Sequence changes in a minibinder against a Vulcanisaeta hydrolase family protein

The target was a carbon-nitrogen hydrolase family protein from Vulcanisaeta.

Target sequence: MIGGAVYVNINGKNVSVCPMVSEKGLINYSEKIYPSRATGERMGISSGNRLGIVDVNGWRVGCIICVDAMYPELPRLLARHGVDIIINPSSISVDRVPLWRSLGLIRAFENSAYFASAMGTGYKYPDGRDVLGGSFVASPNGEFILTVDLGNEGLFTAIIDYNEIEYARSRRGYVDDLRNNSLSNILVSITNA

Starting minibinder sequence: MRDRRDMTPDERERAENRQPRLVLIVGEFSRERAGEIARTRLPSGRFLDIEIPLAATNFVYIV

The two are predicted to dock like this:
Amino acid sequence: MIGGAVYVNINGKNVSVCPMVSEKGLINYSEKIYPSRATGERMGISSGNRLGIVDVNGWRVGCIICVDAMYPELPRLLARHGVDIIINPSSISVDRVPLWRSLGLIRAFENSAYFASAMGTGYKYPDGRDVLGGSFVASPNGEFILTVDLGNEGLFTAIIDYNEIEYARSRRGYVDDLRNNSLSNILVSITNA
Amino acid sequence: MRDRRDMTPDERERAENRQPRLVLIVGEFSRERAGEIARTRLPSGRFLDIEIPLAATNFVYIV
């Protein structure tokens, strides 16, 4: 099981974590790097500095917690470590679900990995915005293979295929290009008109 | 995909032992139901004995 964001005390600081659990117990975890500004999370939750990766049946799996997915550098860091599946536990208001689905689709495509967002449901934010789910799984080739209708609870299945990852990586090579090229050589020229 | 000749030993082992397809089971539950998940057994025929925190409403199982 991968997912759920839980608050834990680590070295005197409260941090949001995504646990990775097998029959042997806790085997790894990710920390939330950039707690949410918009929800006031930073008032009680410190930034983490850890991304966890676990190998499952020959697939490499990482977790990016909620708004951390809005930082392209974080999913890319997982991809540079060969991650095949990015799990994203999220709490997203109804009005932002289309944006989050678009985000997940792009993160999957640009990193040649599956992006699976597991969303919370059945509550309201203090400001009255509804959180009604909308979980999804995006393929590395620009398609949704699961979209959960708003207001639903349950277990929803998606079959993922490593051939989709192989095709994406051989076809596009986005992550490999970064391995072979340093961005420090890119000139940014700014002039005053 | 890189040629097998370009793989590290770790990459080669993962590729050799890889399941070609996996099932993702995405859980989407209210906070009330999150406690029930911590008490219930998973549909894969395995039993997860680890208590899931009540604050965890959303997760992915990989089968």

All structures and binding effects described here were predicted by computation, and none was measured.

1. F29R in the binder was predicted to produce far looser binding than the parent sequence, the best design so far. Phe29, a loop residue, had rested against target Gly154 and Leu155, whereas the arginine candidate could not be placed reliably on the target. A flexible, charged side chain was probably a poor substitute for an aromatic ring on this nonpolar patch.

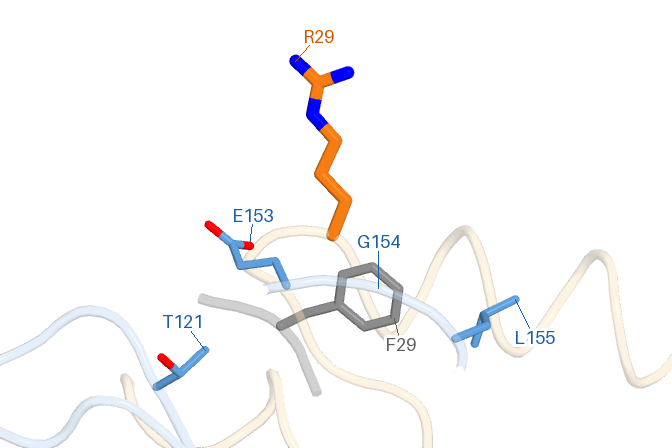
F29R overlaid on the parent's pose near target Thr121, Glu153, Gly154 and Leu155, with the old side chain gray, the new one orange and target residues blue. The close-ups each come from a single predicted structure, whose polar contacts are dashed; some don't hold up in repeat predictions, and the text doesn't count them.

2. With L22V and V23L, affinity was expected to stay about the same, and the parent was kept. In the binder's first strand, Val22 preserved leucine's contacts with target Trp59 and Ile160, including backbone hydrogen bonding to Ile160. Leu23 reached target Thr157, which valine had only grazed, while binder Arg21 lost its packing against Ile160. These exchanges preserved the strand's hydrophobic character, which may explain the tolerance.

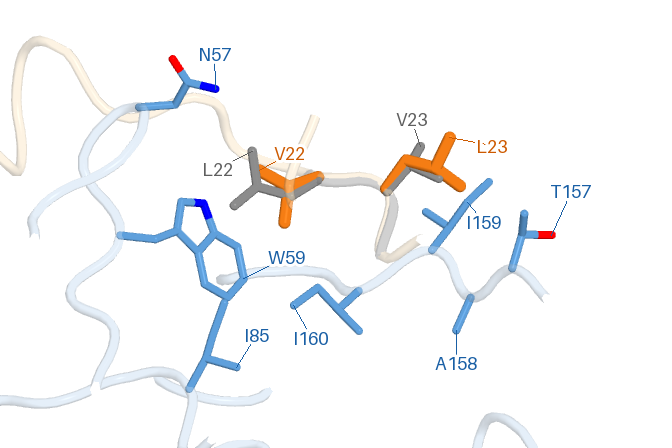
L22V and V23L near target Trp59, Thr157, Ala158, Ile159 and Ile160.

3. R18E with L24N greatly weakened predicted binding, and no dependable complex emerged. Binder Arg18, in a loop, had lain against target Gly58, Trp59 and Tyr162, hydrogen bonding to Tyr162 and the Gly58 backbone. Leu24, in the first strand, had packed against target Val137 and Ile160 while pairing its backbone with Ala158. Glutamate lacks arginine's reach and donor groups, and asparagine is polar, so either change could have been responsible.

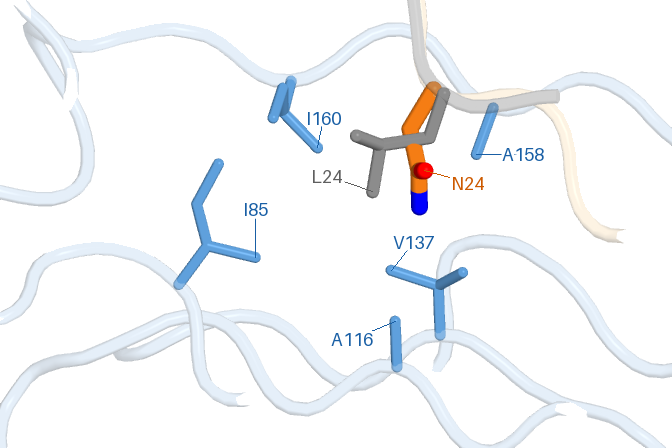
L24N among target Ile85, Ala116, Val137, Ala158 and Ile160.

4. Against the parent sequence, L24W likely lost on binding by a wide margin. The model again found no convincing arrangement of the two proteins. Tryptophan is hydrophobic, but its rigid double ring was probably too large for the space that binder Leu24 occupied beside target Val137 and Ile160.

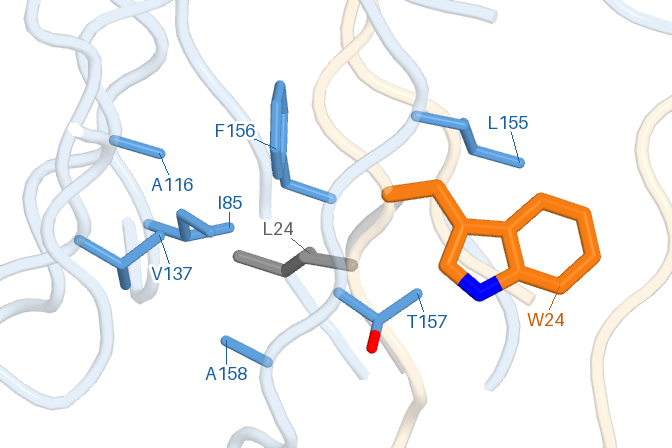
L24W among target Ile85, Ala116, Val137, Phe156 and Ala158.

5. The L24K candidate's affinity was estimated to be much lower than the parent's, and its position on the target was unresolved. Lysine would have brought a charge into the hydrophobic site at target Val137 and Ile160, where shedding water is costly. Together, the candidates at binder position 24 suggested a need for both nonpolar character and moderate size.

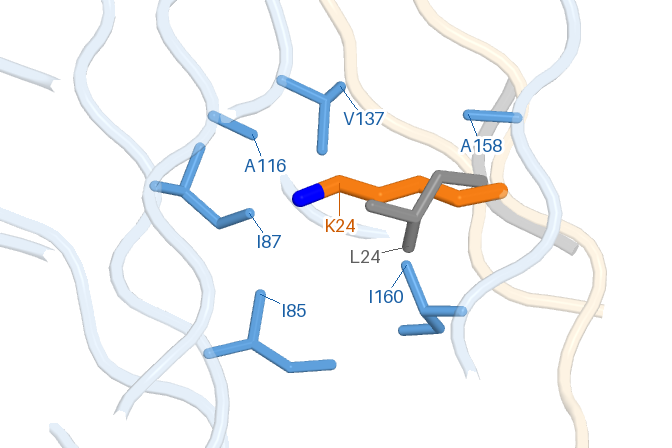
L24K among target Ile85, Ile87, Val137 and Ile160.

6. E28N with R33Q left the modelled complex about as stable as before, and neither change was retained. Glu28, in the binder's first strand, had contacted target Thr121 and Gly133 and hydrogen bonded to Gly134 and Ser135. Asn28 kept a bond to Ser135 and the backbone pairing with target Gly154, and it reached target Asn152 and Phe156. Loop residue 33 only brushed target Glu153 in either form, while binder Ser30 lost its bonds to that residue. Gains and losses apparently balanced.

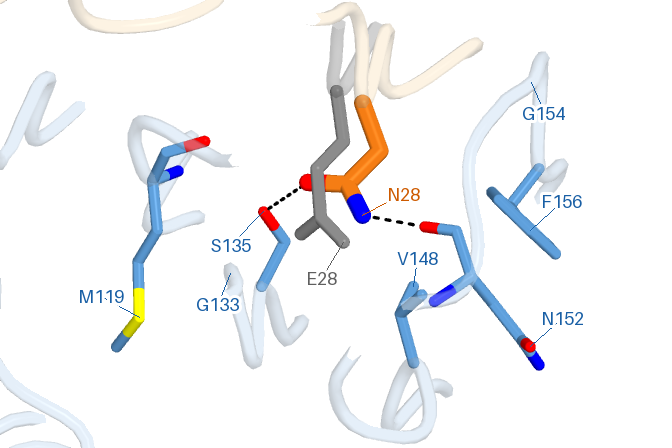
E28N near target Gly133, Ser135, Asn152, Gly154 and Phe156.

7. R2W produced predicted binding roughly equivalent to that of the parent sequence, which stayed in place. Arg2, in the binder's N-terminal loop, had no persistent contact with the target, and tryptophan merely skimmed target Ser170. A large aromatic group probably added little without a surface to settle against.

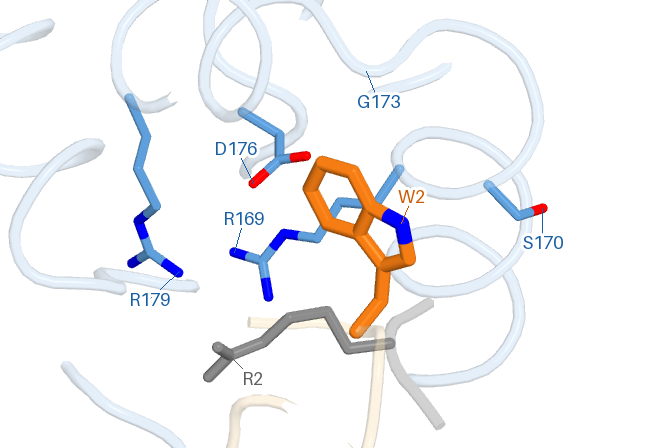
R2W near target Arg169, Ser170, Asp176 and Arg179.

8. After P53Y, affinity was expected to remain much as it was, and the change was not adopted. Binder Pro53, in a loop, had touched target Val6, whereas tyrosine made only glancing contact with target Met1. Elsewhere, binder Arg14 gained packing against target Arg60, and Arg21 lost it against target Ile160. The proline contact therefore appeared dispensable.

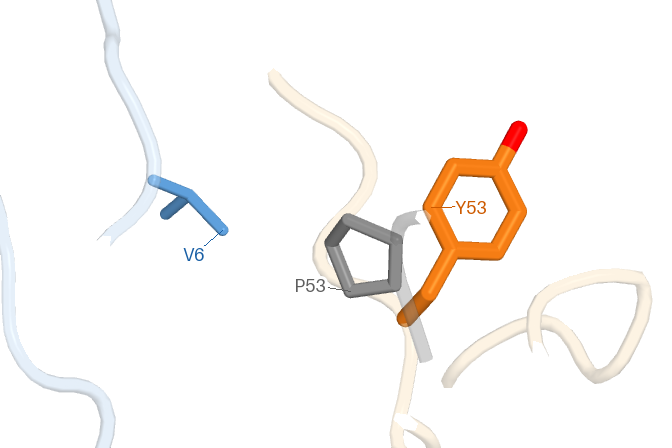
P53Y beside target Val6.

9. Q19L with R31N improved predicted binding, and this candidate became the parent sequence. Neither loop residue gained a partner: Leu19 kept glutamine's packing against target Asn57 and its backbone bonds to Asn57 and Trp59, and residue 31 still only grazed target Thr121. The gains lay elsewhere, as binder Ile25 met target Thr157, Ala38 met target Leu155, and Arg33 formed a salt bridge with target Glu153. The effect may have been indirect and could not be assigned to either change.

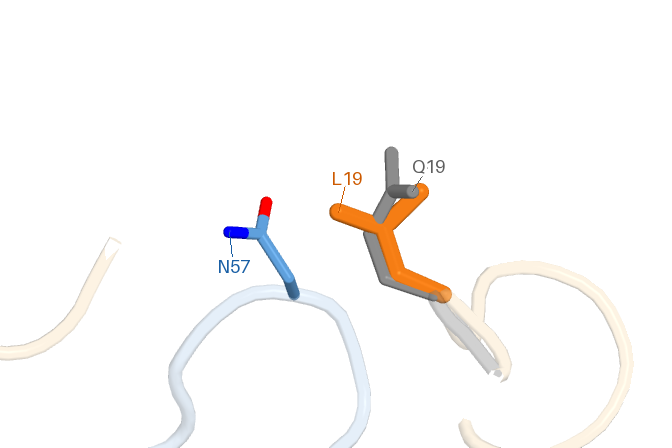
Q19L beside target Asn57.

10. Against the new parent, F29M with N31V likely lost on binding. Binder Met29 still touched target Gly154 but lacked phenylalanine's contact with Leu155, and Val31 had no consistent partner. The contacts recently gained by binder Ile25, Arg33 and Ala38 also disappeared. Methionine may have covered the patch less well than a flat ring, although the change at position 31 could have contributed.

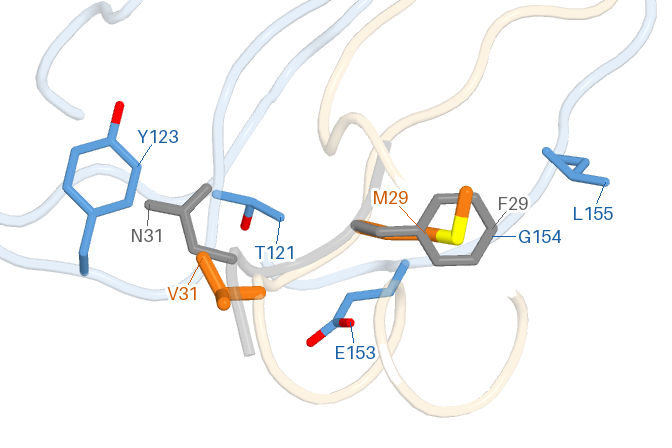
F29M and N31V near target Thr121, Tyr123, Glu153, Gly154 and Leu155.

11. The E28P candidate's affinity was estimated to be lower than the parent's. Binder Pro28 kept a backbone bond to target Gly154 and lay against Thr121, Asn152 and Glu153, but the binder shifted. Its Val26 left target Ala118 and Leu146 for Ser135 and Phe156, and its Ile25 lost target Thr157. Proline restricts backbone geometry and lacks an amide hydrogen, so it probably distorted the end of the strand.

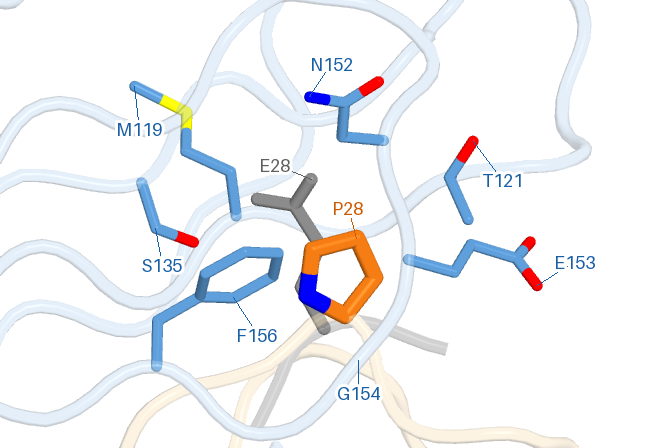
E28P near target Thr121, Ser135, Asn152, Glu153 and Gly154.

12. E28V stabilized the modelled complex and was carried into the parent sequence. Valine gave up glutamate's hydrogen bonds to target Gly134 and Ser135 but kept the Thr121 contact and backbone pairing with Gly154. Binder Leu24, Ile50 and Pro53 gained contacts with target Ile85, Leu155 and Met1, respectively, while binder Ile52 and Asn58 lost some packing. Valine's preference for strands may have helped seat the binder, and glutamate's side-chain bonds were evidently not essential.

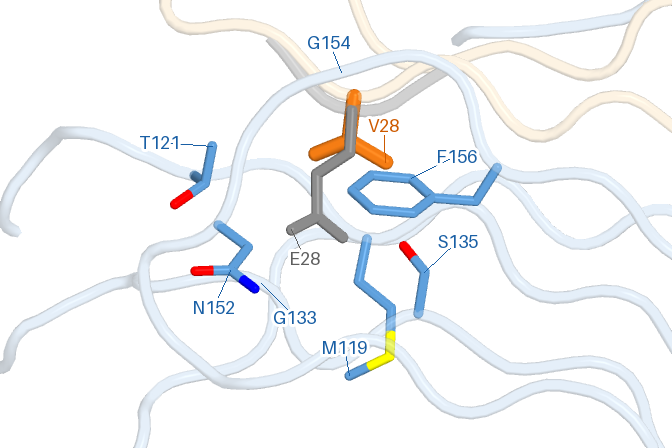
E28V near target Met119, Thr121, Gly133, Ser135 and Gly154.

13. L19Q with Y61R produced far looser predicted binding than the parent sequence. Binder Gln19 kept its backbone bonds to target Asn57 and Trp59 but no longer packed against Asn57. In the binder's fourth strand, Tyr61 had rested on target Met1, which arginine scarcely reached. Despite new contacts from binder Leu42 and Phe47, Leu24 lost target Ile85, and Ala38 and Thr40 lost target Leu155. This candidate alone could not separate the two changes.

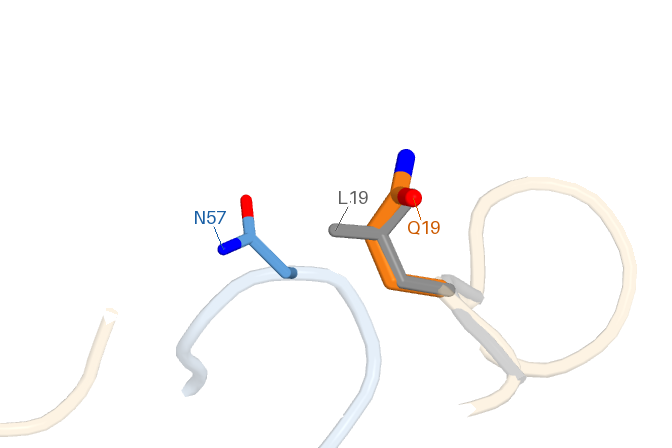
L19Q beside target Asn57.

14. With L19Q alone, affinity was expected to stay essentially level, so Leu19 remained. Glutamine preserved the backbone bonds to target Asn57 and Trp59, packed against Asn57 and added a hydrogen bond to it. This result pointed to Y61R as the main cause of the preceding loss, plausibly because an aromatic ring suits methionine better than a charged group does. It also hinted that R31N had mattered more than Q19L in candidate 9, although the sequence background differed.

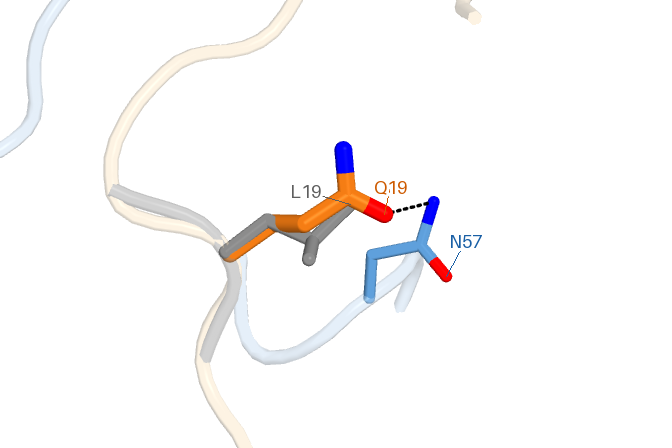
L19Q as a single change beside target Asn57.

15. N17Q with T40V had no appreciable effect on predicted binding, and the parent was unchanged. Residue 17, in the binder's helix, stayed at the fringe near target Asn57. In the second strand, Val40 lay against target Leu155 just as threonine had. The two side chains have nearly the same shape, which presumably mattered more here than the hydroxyl group.

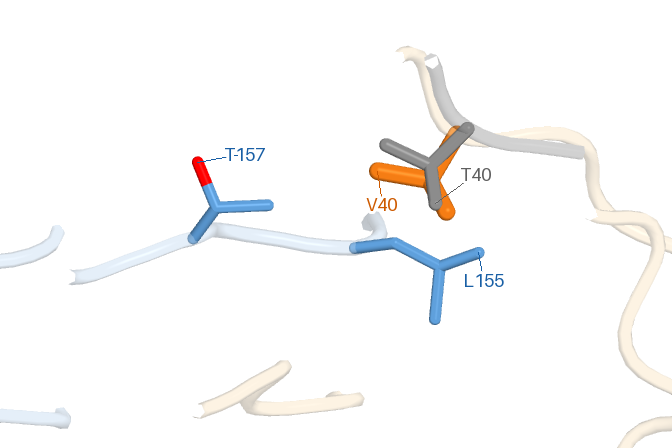
T40V beside target Leu155 and Thr157.

16. Against the parent sequence, V28A with N58F likely lost heavily on binding. Binder Ala28 kept its backbone pairing but no longer reached target Thr121. In the fourth strand, Phe58 stayed paired with target Gly4 and spread onto Pro89, Ser90 and Met119, but lacked asparagine's hydrogen bond to the Ala118 backbone. Binder Leu24, Ala55 and Ala56 also lost contacts. The ring may have crowded a site suited to a small polar group, though the truncation at position 28 could share the blame.

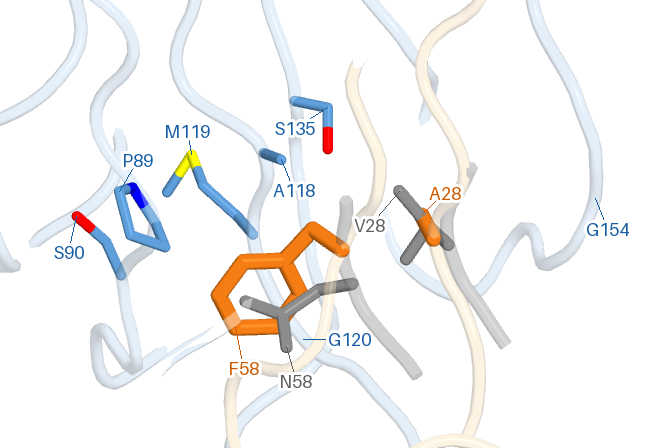
N58F and V28A near target Pro89, Ser90, Ala118, Met119, Gly120 and Gly154.

17. Affinity for the candidate carrying S30T and A56L was estimated to fall below the parent's. Binder Thr30 gained contact with target Thr121 and kept its backbone bond to Glu153, but lost serine's additional hydrogen bond to that residue. Leu56 extended beyond target Gly4 to Gly3, Val6 and Pro19, while binder Ala55 lost Val6. Either the missing bond or crowding in these binder loops might have outweighed the added packing.

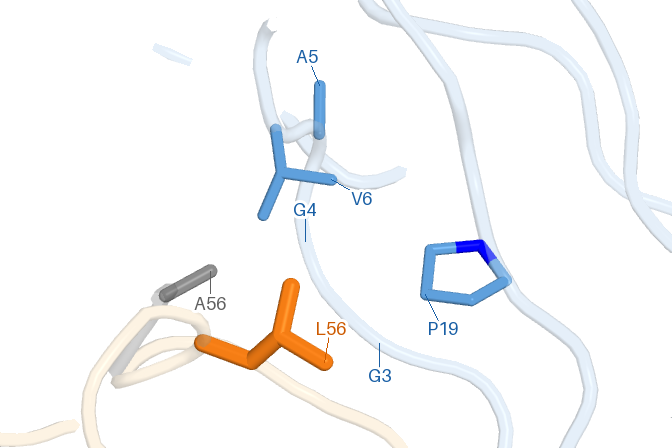
A56L near target Gly3, Gly4, Ala5, Val6 and Pro19.

18. F29N strongly destabilized the modelled complex and was discarded. Where binder Phe29 had covered target Gly154 and Leu155, asparagine made only marginal contact with Thr121, Glu153 and Gly154, and binder Leu24 lost target Ile85. As with the arginine and methionine candidates, the loss was consistent with a need for a broad nonpolar face at position 29.

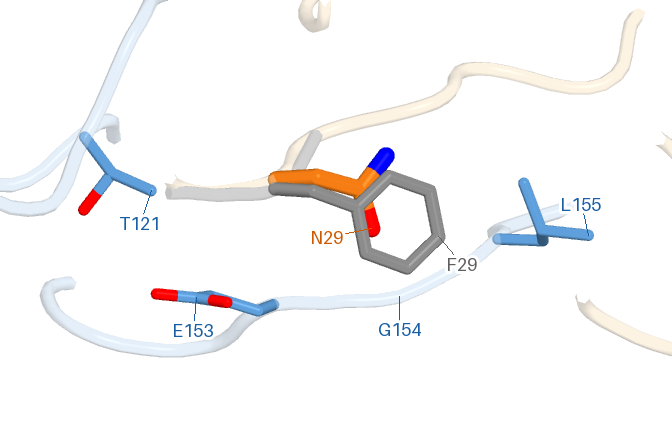
F29N near target Thr121, Glu153, Gly154 and Leu155.

The best design overall was candidate 12, which carried Q19L, E28V and R31N. It was predicted to bind far better than the starting design, with a confidently modelled interface.

Final sequence: MRDRRDMTPDERERAENRLPRLVLIVGVFSNERAGEIARTRLPSGRFLDIEIPLAATNFVYIV

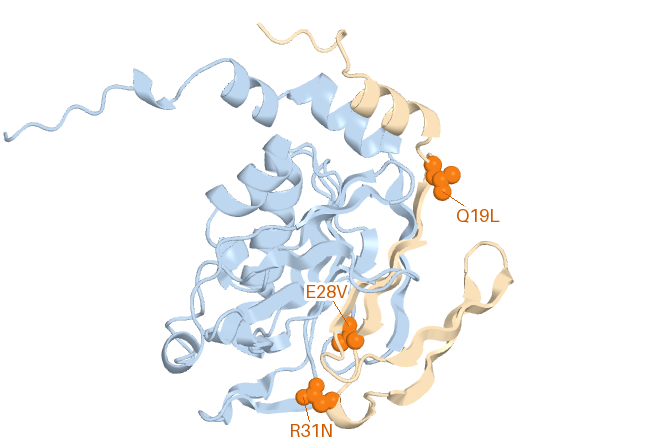
The final complex, with the target pale blue, the binder pale orange and the side chains that differ from the start as orange spheres.

The predictions favored a binder that paired its backbone with the target in two places. Binder residues 22, 24, 26 and 28 ran along target Ile160, Ala158, Phe156 and Gly154, while residues 58 and 60 paired with target Gly4 and Ile2. Hydrophobic side chains supported this framework: leucine or valine at 22, leucine at 24 against target Ile85, Val137 and Ile160, and valine at 28 against Thr121. Aromatic rings were preferred at 29, over target Gly154 and Leu155, and at 61, against Met1.

Binder Arg18, Ser30 and Asn58 supplied hydrogen bonds and appeared worth keeping, although each was changed only alongside another residue. Asn31 accompanied a predicted gain without a direct contact to explain it. Positions 2, 17, 19, 23, 40 and 53 tolerated the substitutions tried.

The predictions argued against charged or oversized groups at 24, charged or small polar groups at 29, proline at 28 and arginine at 61. Less certainly, they disfavored added bulk at 56 and 58, where touching more of the target came with weaker predicted binding.